Biochemist: The target is putative 2'-deoxynucleoside 5'-phosphate N-hydrolase 1: MKIYFAGSIRGGREDKELYFKLIESLAEHGQVLTEHIGNSNLGEFGEQHDDKVIYDRDMAWVKEANVIIAEVSTPSLGVGYEIGQAEMMGKKILCLYRNGQNKKLSAMISGNKNIKIVKYDCLNDAITIIDHFFKNIS

The starting minibinder is: MIEFNIKSPRLRRKLRKILRRARRGGFSERMLRRIADKFERWLEERGENLSDEEMLDLFWDVFWEVWVYGR

Predicted starting complex, target first:
Amino acid sequence: MKIYFAGSIRGGREDKELYFKLIESLAEHGQVLTEHIGNSNLGEFGEQHDDKVIYDRDMAWVKEANVIIAEVSTPSLGVGYEIGQAEMMGKKILCLYRNGQNKKLSAMISGNKNIKIVKYDCLNDAITIIDHFFKNIS
Amino acid sequence: MIEFNIKSPRLRRKLRKILRRARRGGFSERMLRRIADKFERWLEERGENLSDEEMLDLFWDVFWEVWVYGR
Repeated sequence: MKIYFAGSIRGGREDKELYFKLIESLAEHGQVLTEHIGNSNLGEFGEQHDDKVIYDRDMAWVKEANVIIAEVSTPSLGVGYEIGQAEMMGKKILCLYRNGQNKKLSAMISGNKNIKIVKYDCLNDAITIIDHFFKNIS
Repeated sequence: MIEFNIKSPRLRRKLRKILRRARRGGFSERMLRRIADKFERWLEERGENLSDEEMLDLFWDVFWEVWVYGR
């Protein structure tokens, strides 16, 4: 089971810590794609990733994955794009939305009947939701 | 074991816990070594008198820089 985790890259420390703990939980259900196997981390004379490299890498991960887990509490055009692409590829998709946000989740996600969207209050709720999701697809 | 040259034992334990959790999340030792080495380099360049919280924020910035941006 190969798992791609999608989350906002512009979030603060709290989001980064949350995502990190979610990735740890997902690793109990399969291989979380966190770096390309066999991929050179070295570009020609540099370490800098440009937008094309990031795009190509992330789309390759989405294509390789069987399951997409997206944390959608912090709005992100990139995450929304990845969800849309994953849906068109026929991937299994779970979206996690944390309660207590001041803004509503985009209708493009909340109104999409082809993906599973589950709201949660805390990390333990999200872990339980993830465990349930993987039991239902196996 | 990745070790940090940091005076605060509490921060050292917290950083080690983060790296341990990253390992369980599928991050390779090579990636984690790169993150730790870059963090210590950035910490030295920024100098003295960062609080534990400021150092933790820097660590997360470095983590994202290396992992997401490859820098």

Structural biologist: All the structures and effects on binding here are computed predictions, with no laboratory measurement behind them.

Biochemist: What happens to the binder with lysine in place of Met31, leucine in place of Trp60 and glutamine in place of Gly70?

Structural biologist: Met31 rests against target Glu35, Trp60 covers target Arg13, Lys16, Glu17 and Phe20, and Gly70 grazes target Glu47 and Gln48. The variant is predicted to stabilize the complex and becomes the running best. The pose shifts, Leu60 keeps the same neighbors, and Lys31 hydrogen-bonds to the backbone of target Thr34. That bond may help, though no change is isolated.

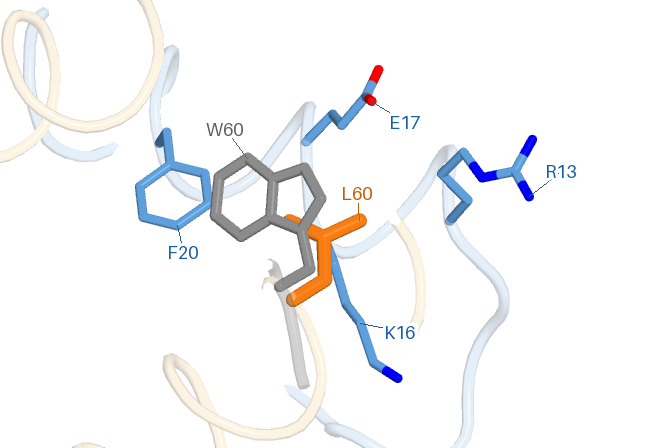
Leucine (orange) in place of Trp60 (gray), with target Arg13, Lys16, Glu17 and Phe20 (blue). The close-ups each come from a single predicted structure, whose polar contacts are dashed; only those that persist from model to model count as bonds in the text.

Biochemist: And alanine in place of Ile18, with lysines in place of Leu56 and Arg71?

Structural biologist: Ile18 touches target Phe20, Leu56 touches target Arg13, and Arg71 brushes target Tyr4 and Asp58. This is computed to be strongly unfavorable. No reliable pose emerges, so lost hydrophobic packing is only a guess.

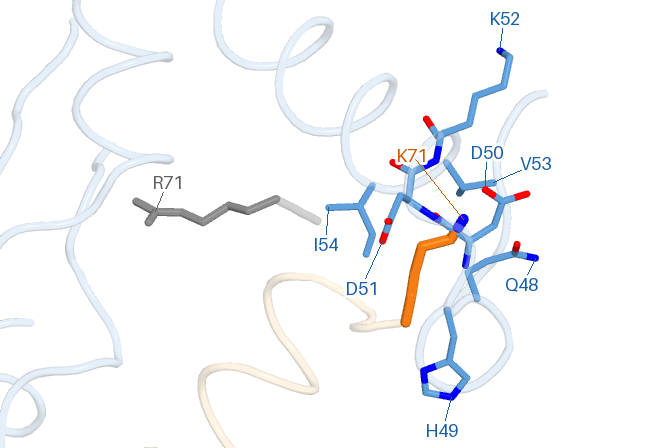
Lysine in place of Arg71, overlaid on the earlier pose near target Gln48 through Ile54.

Biochemist: Glutamine in place of Arg24 and aspartate in place of Glu53?

Structural biologist: Arg24 forms a salt bridge with target Glu24, while Glu53 meets target Arg13. The pair is predicted to be harmful. Asp53 gains a bridge to target Arg13, but neutral Gln24 loses its own, which may matter more.

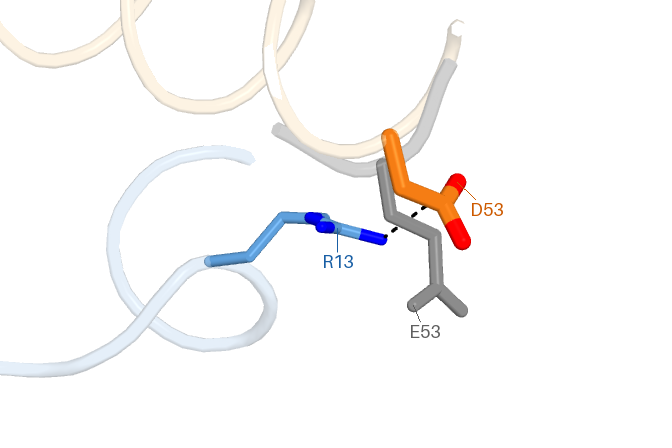
Aspartate in place of Glu53, beside target Arg13.

Biochemist: What about glutamine in place of Arg21 and isoleucine in place of Leu60?

Structural biologist: Arg21 also bridges to target Glu24, and Leu60 lies against the target helix bearing Phe20. These changes are predicted to destabilize the complex. The pose is uncertain, but lost charge or isoleucine's branching near the backbone could contribute.

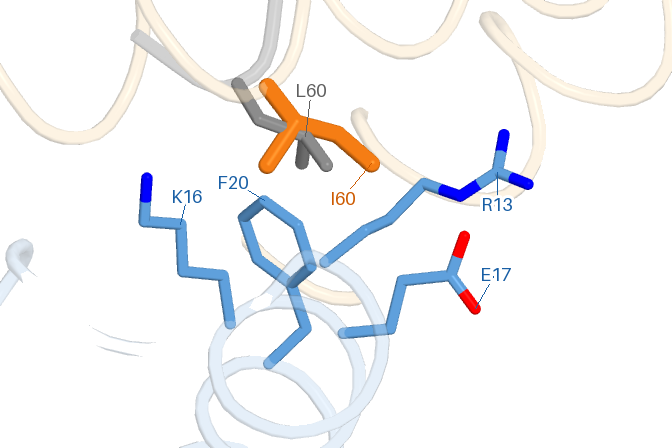
Isoleucine in place of Leu60, with target Arg13, Lys16, Glu17 and Phe20.

Biochemist: Asparagine in place of Asp57 and phenylalanine in place of Tyr69?

Structural biologist: Asp57 pairs with target Arg13, and Tyr69 leans on target Arg57. The result is computed to be unfavorable. Phe69 finds target His49 and Ile54, but that apparently fails to offset losses that include the Asp57 salt bridge.

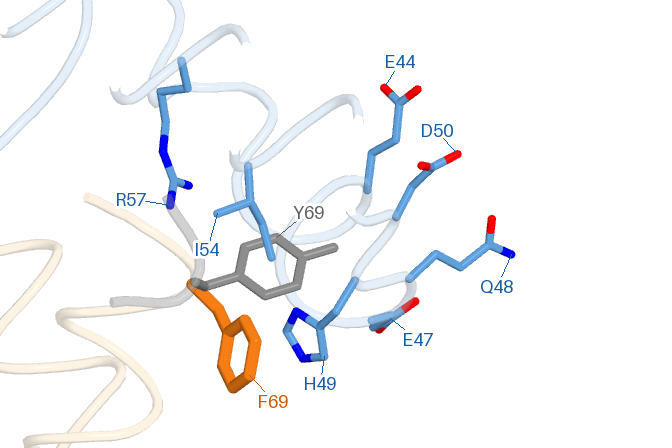
Phenylalanine in place of Tyr69, near target His49, Ile54 and Arg57.

Biochemist: How about glycine in place of Leu60 and alanine in place of Val66?

Structural biologist: Leu60 sits on the target helix, and Val66 touches target Phe45. This is predicted to be very harmful, leaving no dependable pose. Both changes remove hydrophobic surface, and glycine may also loosen the binder's helix.

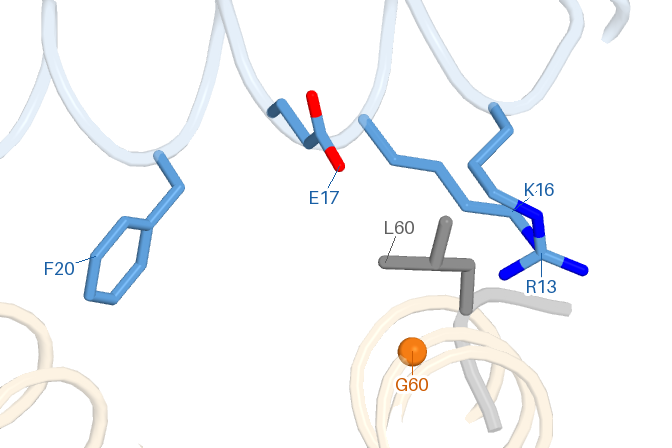
Glycine in place of Leu60, facing target Arg13, Lys16, Glu17 and Phe20.

Biochemist: Valine in place of Ile18 and lysine in place of Ala22?

Structural biologist: Both original residues nestle against target Phe20. The variant is predicted to destabilize the complex greatly. Its contacts are unresolved, but a shorter side chain and a long charged one probably fit that ring poorly.

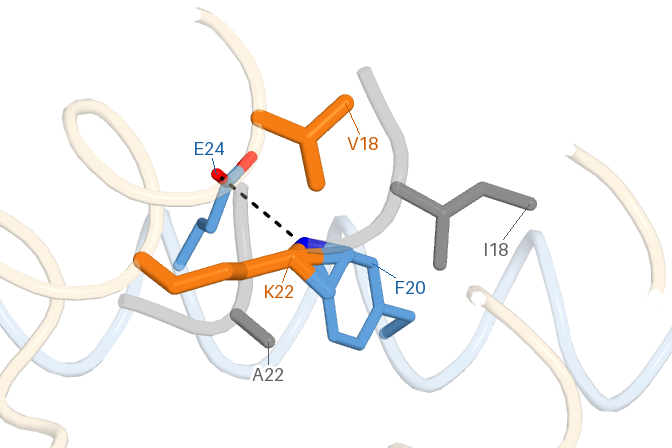
Valine in place of Ile18 and lysine in place of Ala22, near target Phe20 and Glu24.

Biochemist: Lysine in place of Arg21 and glutamate in place of Tyr69?

Structural biologist: Arg21 contacts target Phe20, Lys21 and Glu24, and Tyr69 contacts target Arg57. Together they are computed to be highly unfavorable changes, with no trustworthy pose. Lysine preserves the charge, so glutamate may be the larger problem.

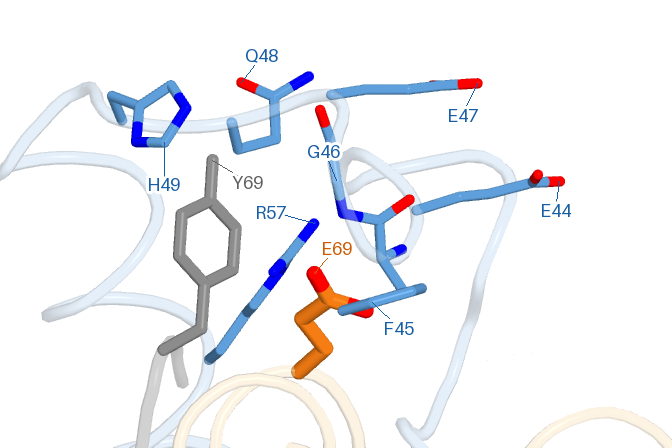
Glutamate in place of Tyr69, overlaid on the earlier pose near target Phe45 and Arg57.

Biochemist: What comes of isoleucine in place of Gly26 and glycine in place of Lys31?

Structural biologist: Gly26's backbone and Lys31 both hydrogen-bond to target Thr34. The changes are predicted to be severely harmful. The binder cannot be placed reliably; perhaps its loop needs glycine's flexibility, or Lys31's bond is missed.

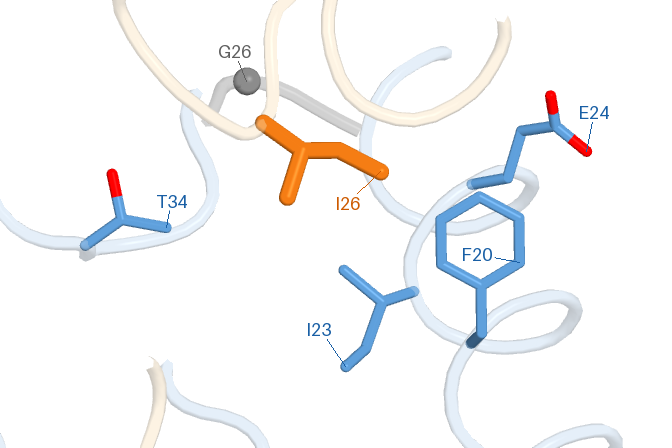
Isoleucine in place of Gly26, near target Ile23, Glu24 and Thr34.

Biochemist: Histidine in place of Lys31 and arginine in place of Leu60?

Structural biologist: Lys31 reaches target Thr34 and Glu35, while Leu60's neighbors include target Arg13 and Lys16. This is predicted to destabilize the complex sharply. Without a credible pose, repulsion between Arg60 and those positive neighbors remains conjecture.

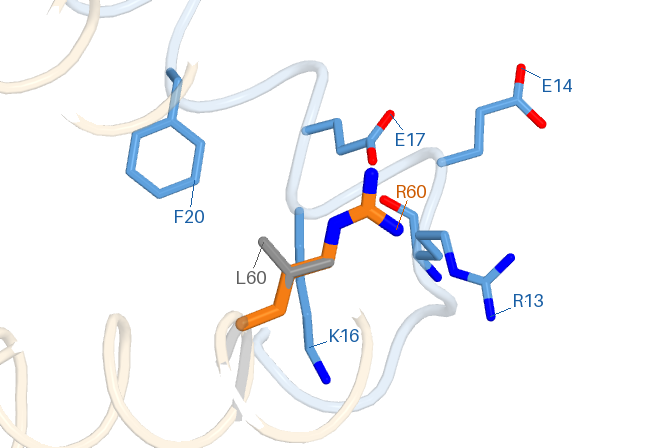
Arginine in place of Leu60, overlaid on the earlier pose near target Arg13, Lys16 and Phe20.

Biochemist: Lysines in place of Arg21 and Arg71, with tryptophan in place of Gln70?

Structural biologist: Arg21 bridges to target Glu24, whereas Gln70 and Arg71 only skim the area around target Asp58. The combination is computed to be unfavorable. In a shifted pose, binder Lys21 keeps the bridge and Lys71 gains others to target Asp58 and Glu82, though it nears positive target Arg57. These contacts do not clearly explain the result.

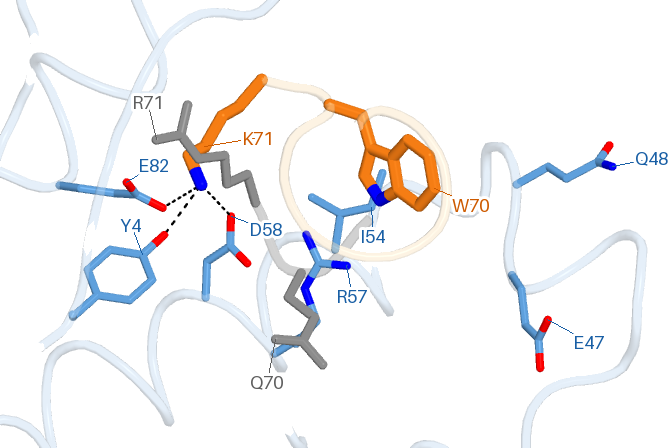
Tryptophan in place of Gln70 and lysine in place of Arg71, overlaid in the new pose near target Arg57, Asp58 and Glu82.

Biochemist: Phenylalanine in place of Ile18 and lysine in place of Phe27?

Structural biologist: Ile18 meets target Phe20, and Phe27 covers target Ile23 and Thr34. This variant is predicted to be very harmful. Its pose is unsettled, but crowding at position 18 or charge on a hydrophobic patch could be responsible.

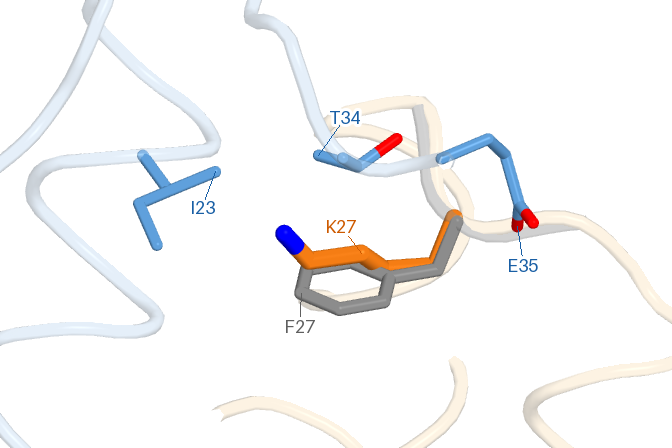
Lysine in place of Phe27, overlaid on the earlier pose near target Ile23, Thr34 and Glu35.

Biochemist: Serine in place of Val68 and leucine in place of Tyr69?

Structural biologist: Val68 touches target Ile9, and Tyr69 rests on target Arg57. The pair is predicted to be helpful and joins the running best. The pose shifts, with Ser68 hydrogen-bonding to target Arg57 and Leu69 lightly touching target Phe5, Gly7 and Ile9. Smaller side chains may let the tail settle differently.

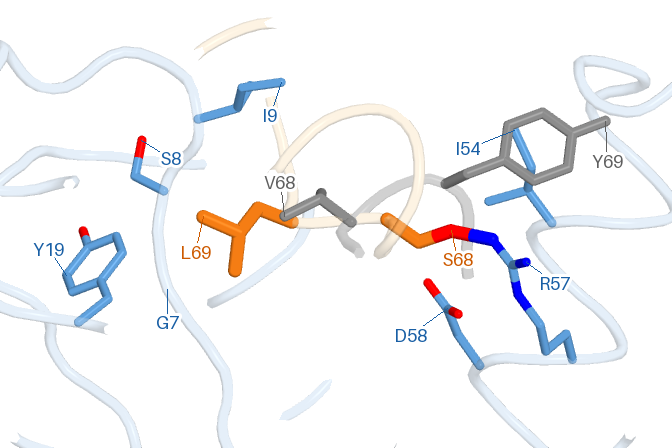
Serine in place of Val68 and leucine in place of Tyr69, overlaid in the new pose near target Ile9 and Arg57.

Biochemist: What about lysine in place of Arg30 and glutamine in place of Arg34?

Structural biologist: Arg30 has no lasting target partner, and Arg34 grazes target Leu42. The changes are predicted to be harmless but bring no gain, so the running best stays. Both new residues remain peripheral, which probably explains it.

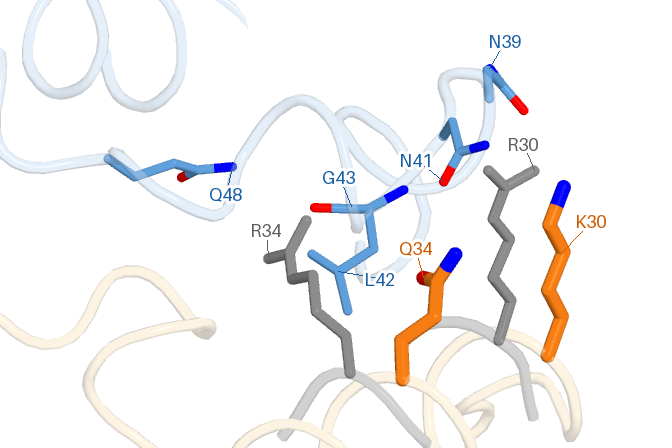
Lysine in place of Arg30 and glutamine in place of Arg34, near target Asn39, Leu42 and Gly43.

Biochemist: Tyrosine in place of Arg24, glutamine in place of Leu60 and methionine in place of Gln70?

Structural biologist: Arg24 pairs with target Glu24, Leu60 lies on the target helix, and Gln70 now shares a backbone hydrogen bond with target Ile9. This is computed to be strongly unfavorable. No clear pose results, though losing a salt bridge and making position 60 polar are plausible causes.

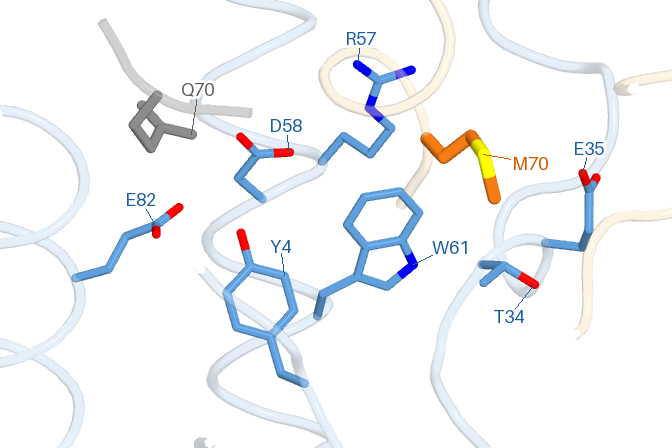
Methionine in place of Gln70, overlaid on the earlier pose near target Arg57, Asp58 and Glu82.

Biochemist: Arginine in place of Phe27 and tyrosine in place of Lys31?

Structural biologist: Both original residues contact target Thr34, and Phe27 also covers target Ile23. The variant is predicted to destabilize the complex severely. Its placement is unreliable, but charge at position 27 is again a suspect, as is losing Lys31.

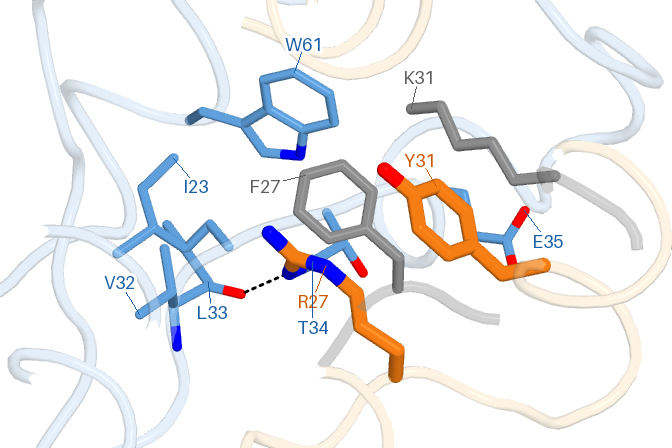
Arginine in place of Phe27 and tyrosine in place of Lys31, near target Ile23, Thr34 and Glu35.

Biochemist: Threonine in place of Leu56 and aspartate in place of Glu65?

Structural biologist: Leu56 lies along target Arg13, and Glu65 brushes target Ile9. These changes are predicted to be harmful. The contacts persist and offer no explanation, although both replacements generally suit helices less well.

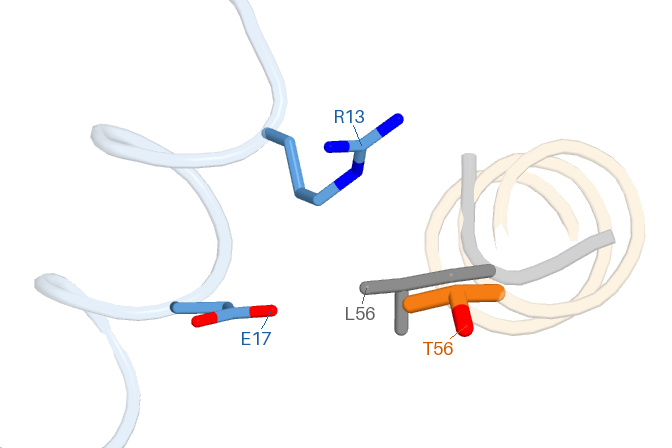
Threonine in place of Leu56, near target Arg13 and Glu17.

Biochemist: Glutamate in place of Lys38 and tyrosine in place of Trp67?

Structural biologist: Lys38 hydrogen-bonds to target His49, and Trp67 sits against target Thr34 and Trp61. The variant is computed to be favorable and becomes the running best. Glu38 has no stable target contact, while Tyr67 keeps the packing and hydrogen-bonds to the backbone of target Phe5. Its hydroxyl may supply the gain.

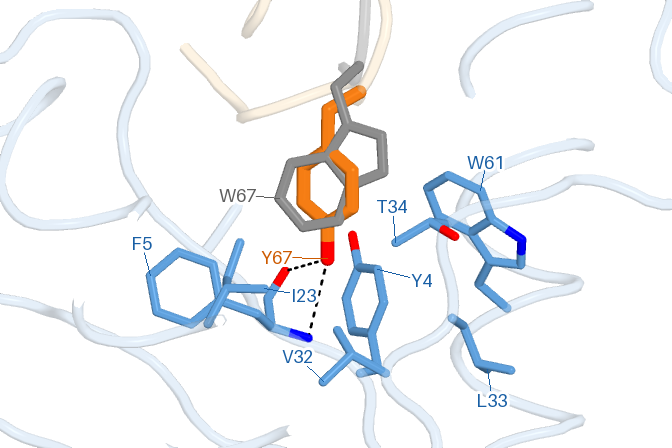
Tyrosine in place of Trp67, with target Phe5, Thr34 and Trp61.

Biochemist: Leucine in place of Arg34, tyrosine in place of Leu69 and isoleucine in place of Arg71?

Structural biologist: Arg34 now bonds to the backbone of target Asn39, Leu69 nestles among target Phe5, Ile9 and Tyr19, and Arg71's backbone bonds to target Ser76, Leu77 and Gly78. This is predicted to destabilize the complex. Tyr69 moves to target Ile54 and Arg57, and several tail hydrogen bonds vanish, suggesting that the tail is dislodged.

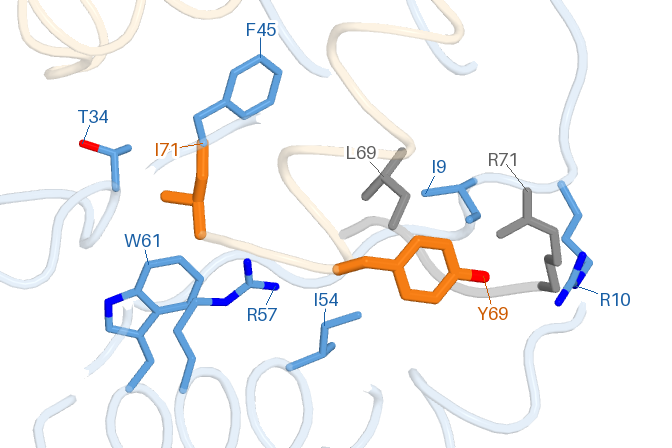
Tyrosine in place of Leu69 and isoleucine in place of Arg71, overlaid in the new pose near target Ile9, Ile54 and Arg57.

Biochemist: Which design is best overall?

Structural biologist: The one carrying Lys31, Glu38, Leu60, Tyr67, Ser68, Leu69 and Gln70, computed to be far more favorable than the start: MIEFNIKSPRLRRKLRKILRRARRGGFSERKLRRIADEFERWLEERGENLSDEEMLDLFLDVFWEVYSLQR

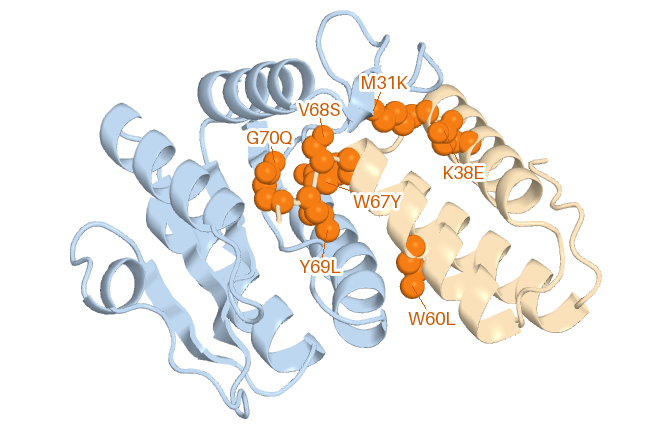
The final complex, with the target pale blue, the binder pale orange and side chains that differ from the start as orange spheres.

Biochemist: So what does this target want from a binder?

Structural biologist: Changes always come in groups here, so individual preferences are inferences. The predictions favor a hydrophobic patch of binder Ile18, Ala22, Phe27, Leu60, Phe63 and Trp64 around target Phe20 and Ile23. Complementary charges flank it: binder Arg21 and Arg24 for target Glu24, and binder Asp57 and Asp61 for target Arg13 and Lys16.

They also favor binder Gly26 and Lys31 bonding to target Thr34, an aromatic hydrogen-bond donor at binder position 67, and a small polar residue at 68 followed by leucine, with the tail's backbone bonding to the target's loops. They disfavor resizing Ile18, adding charge to the hydrophobic patch, neutralizing the flanking salt bridges, and returning tyrosine to position 69 once the tail has settled.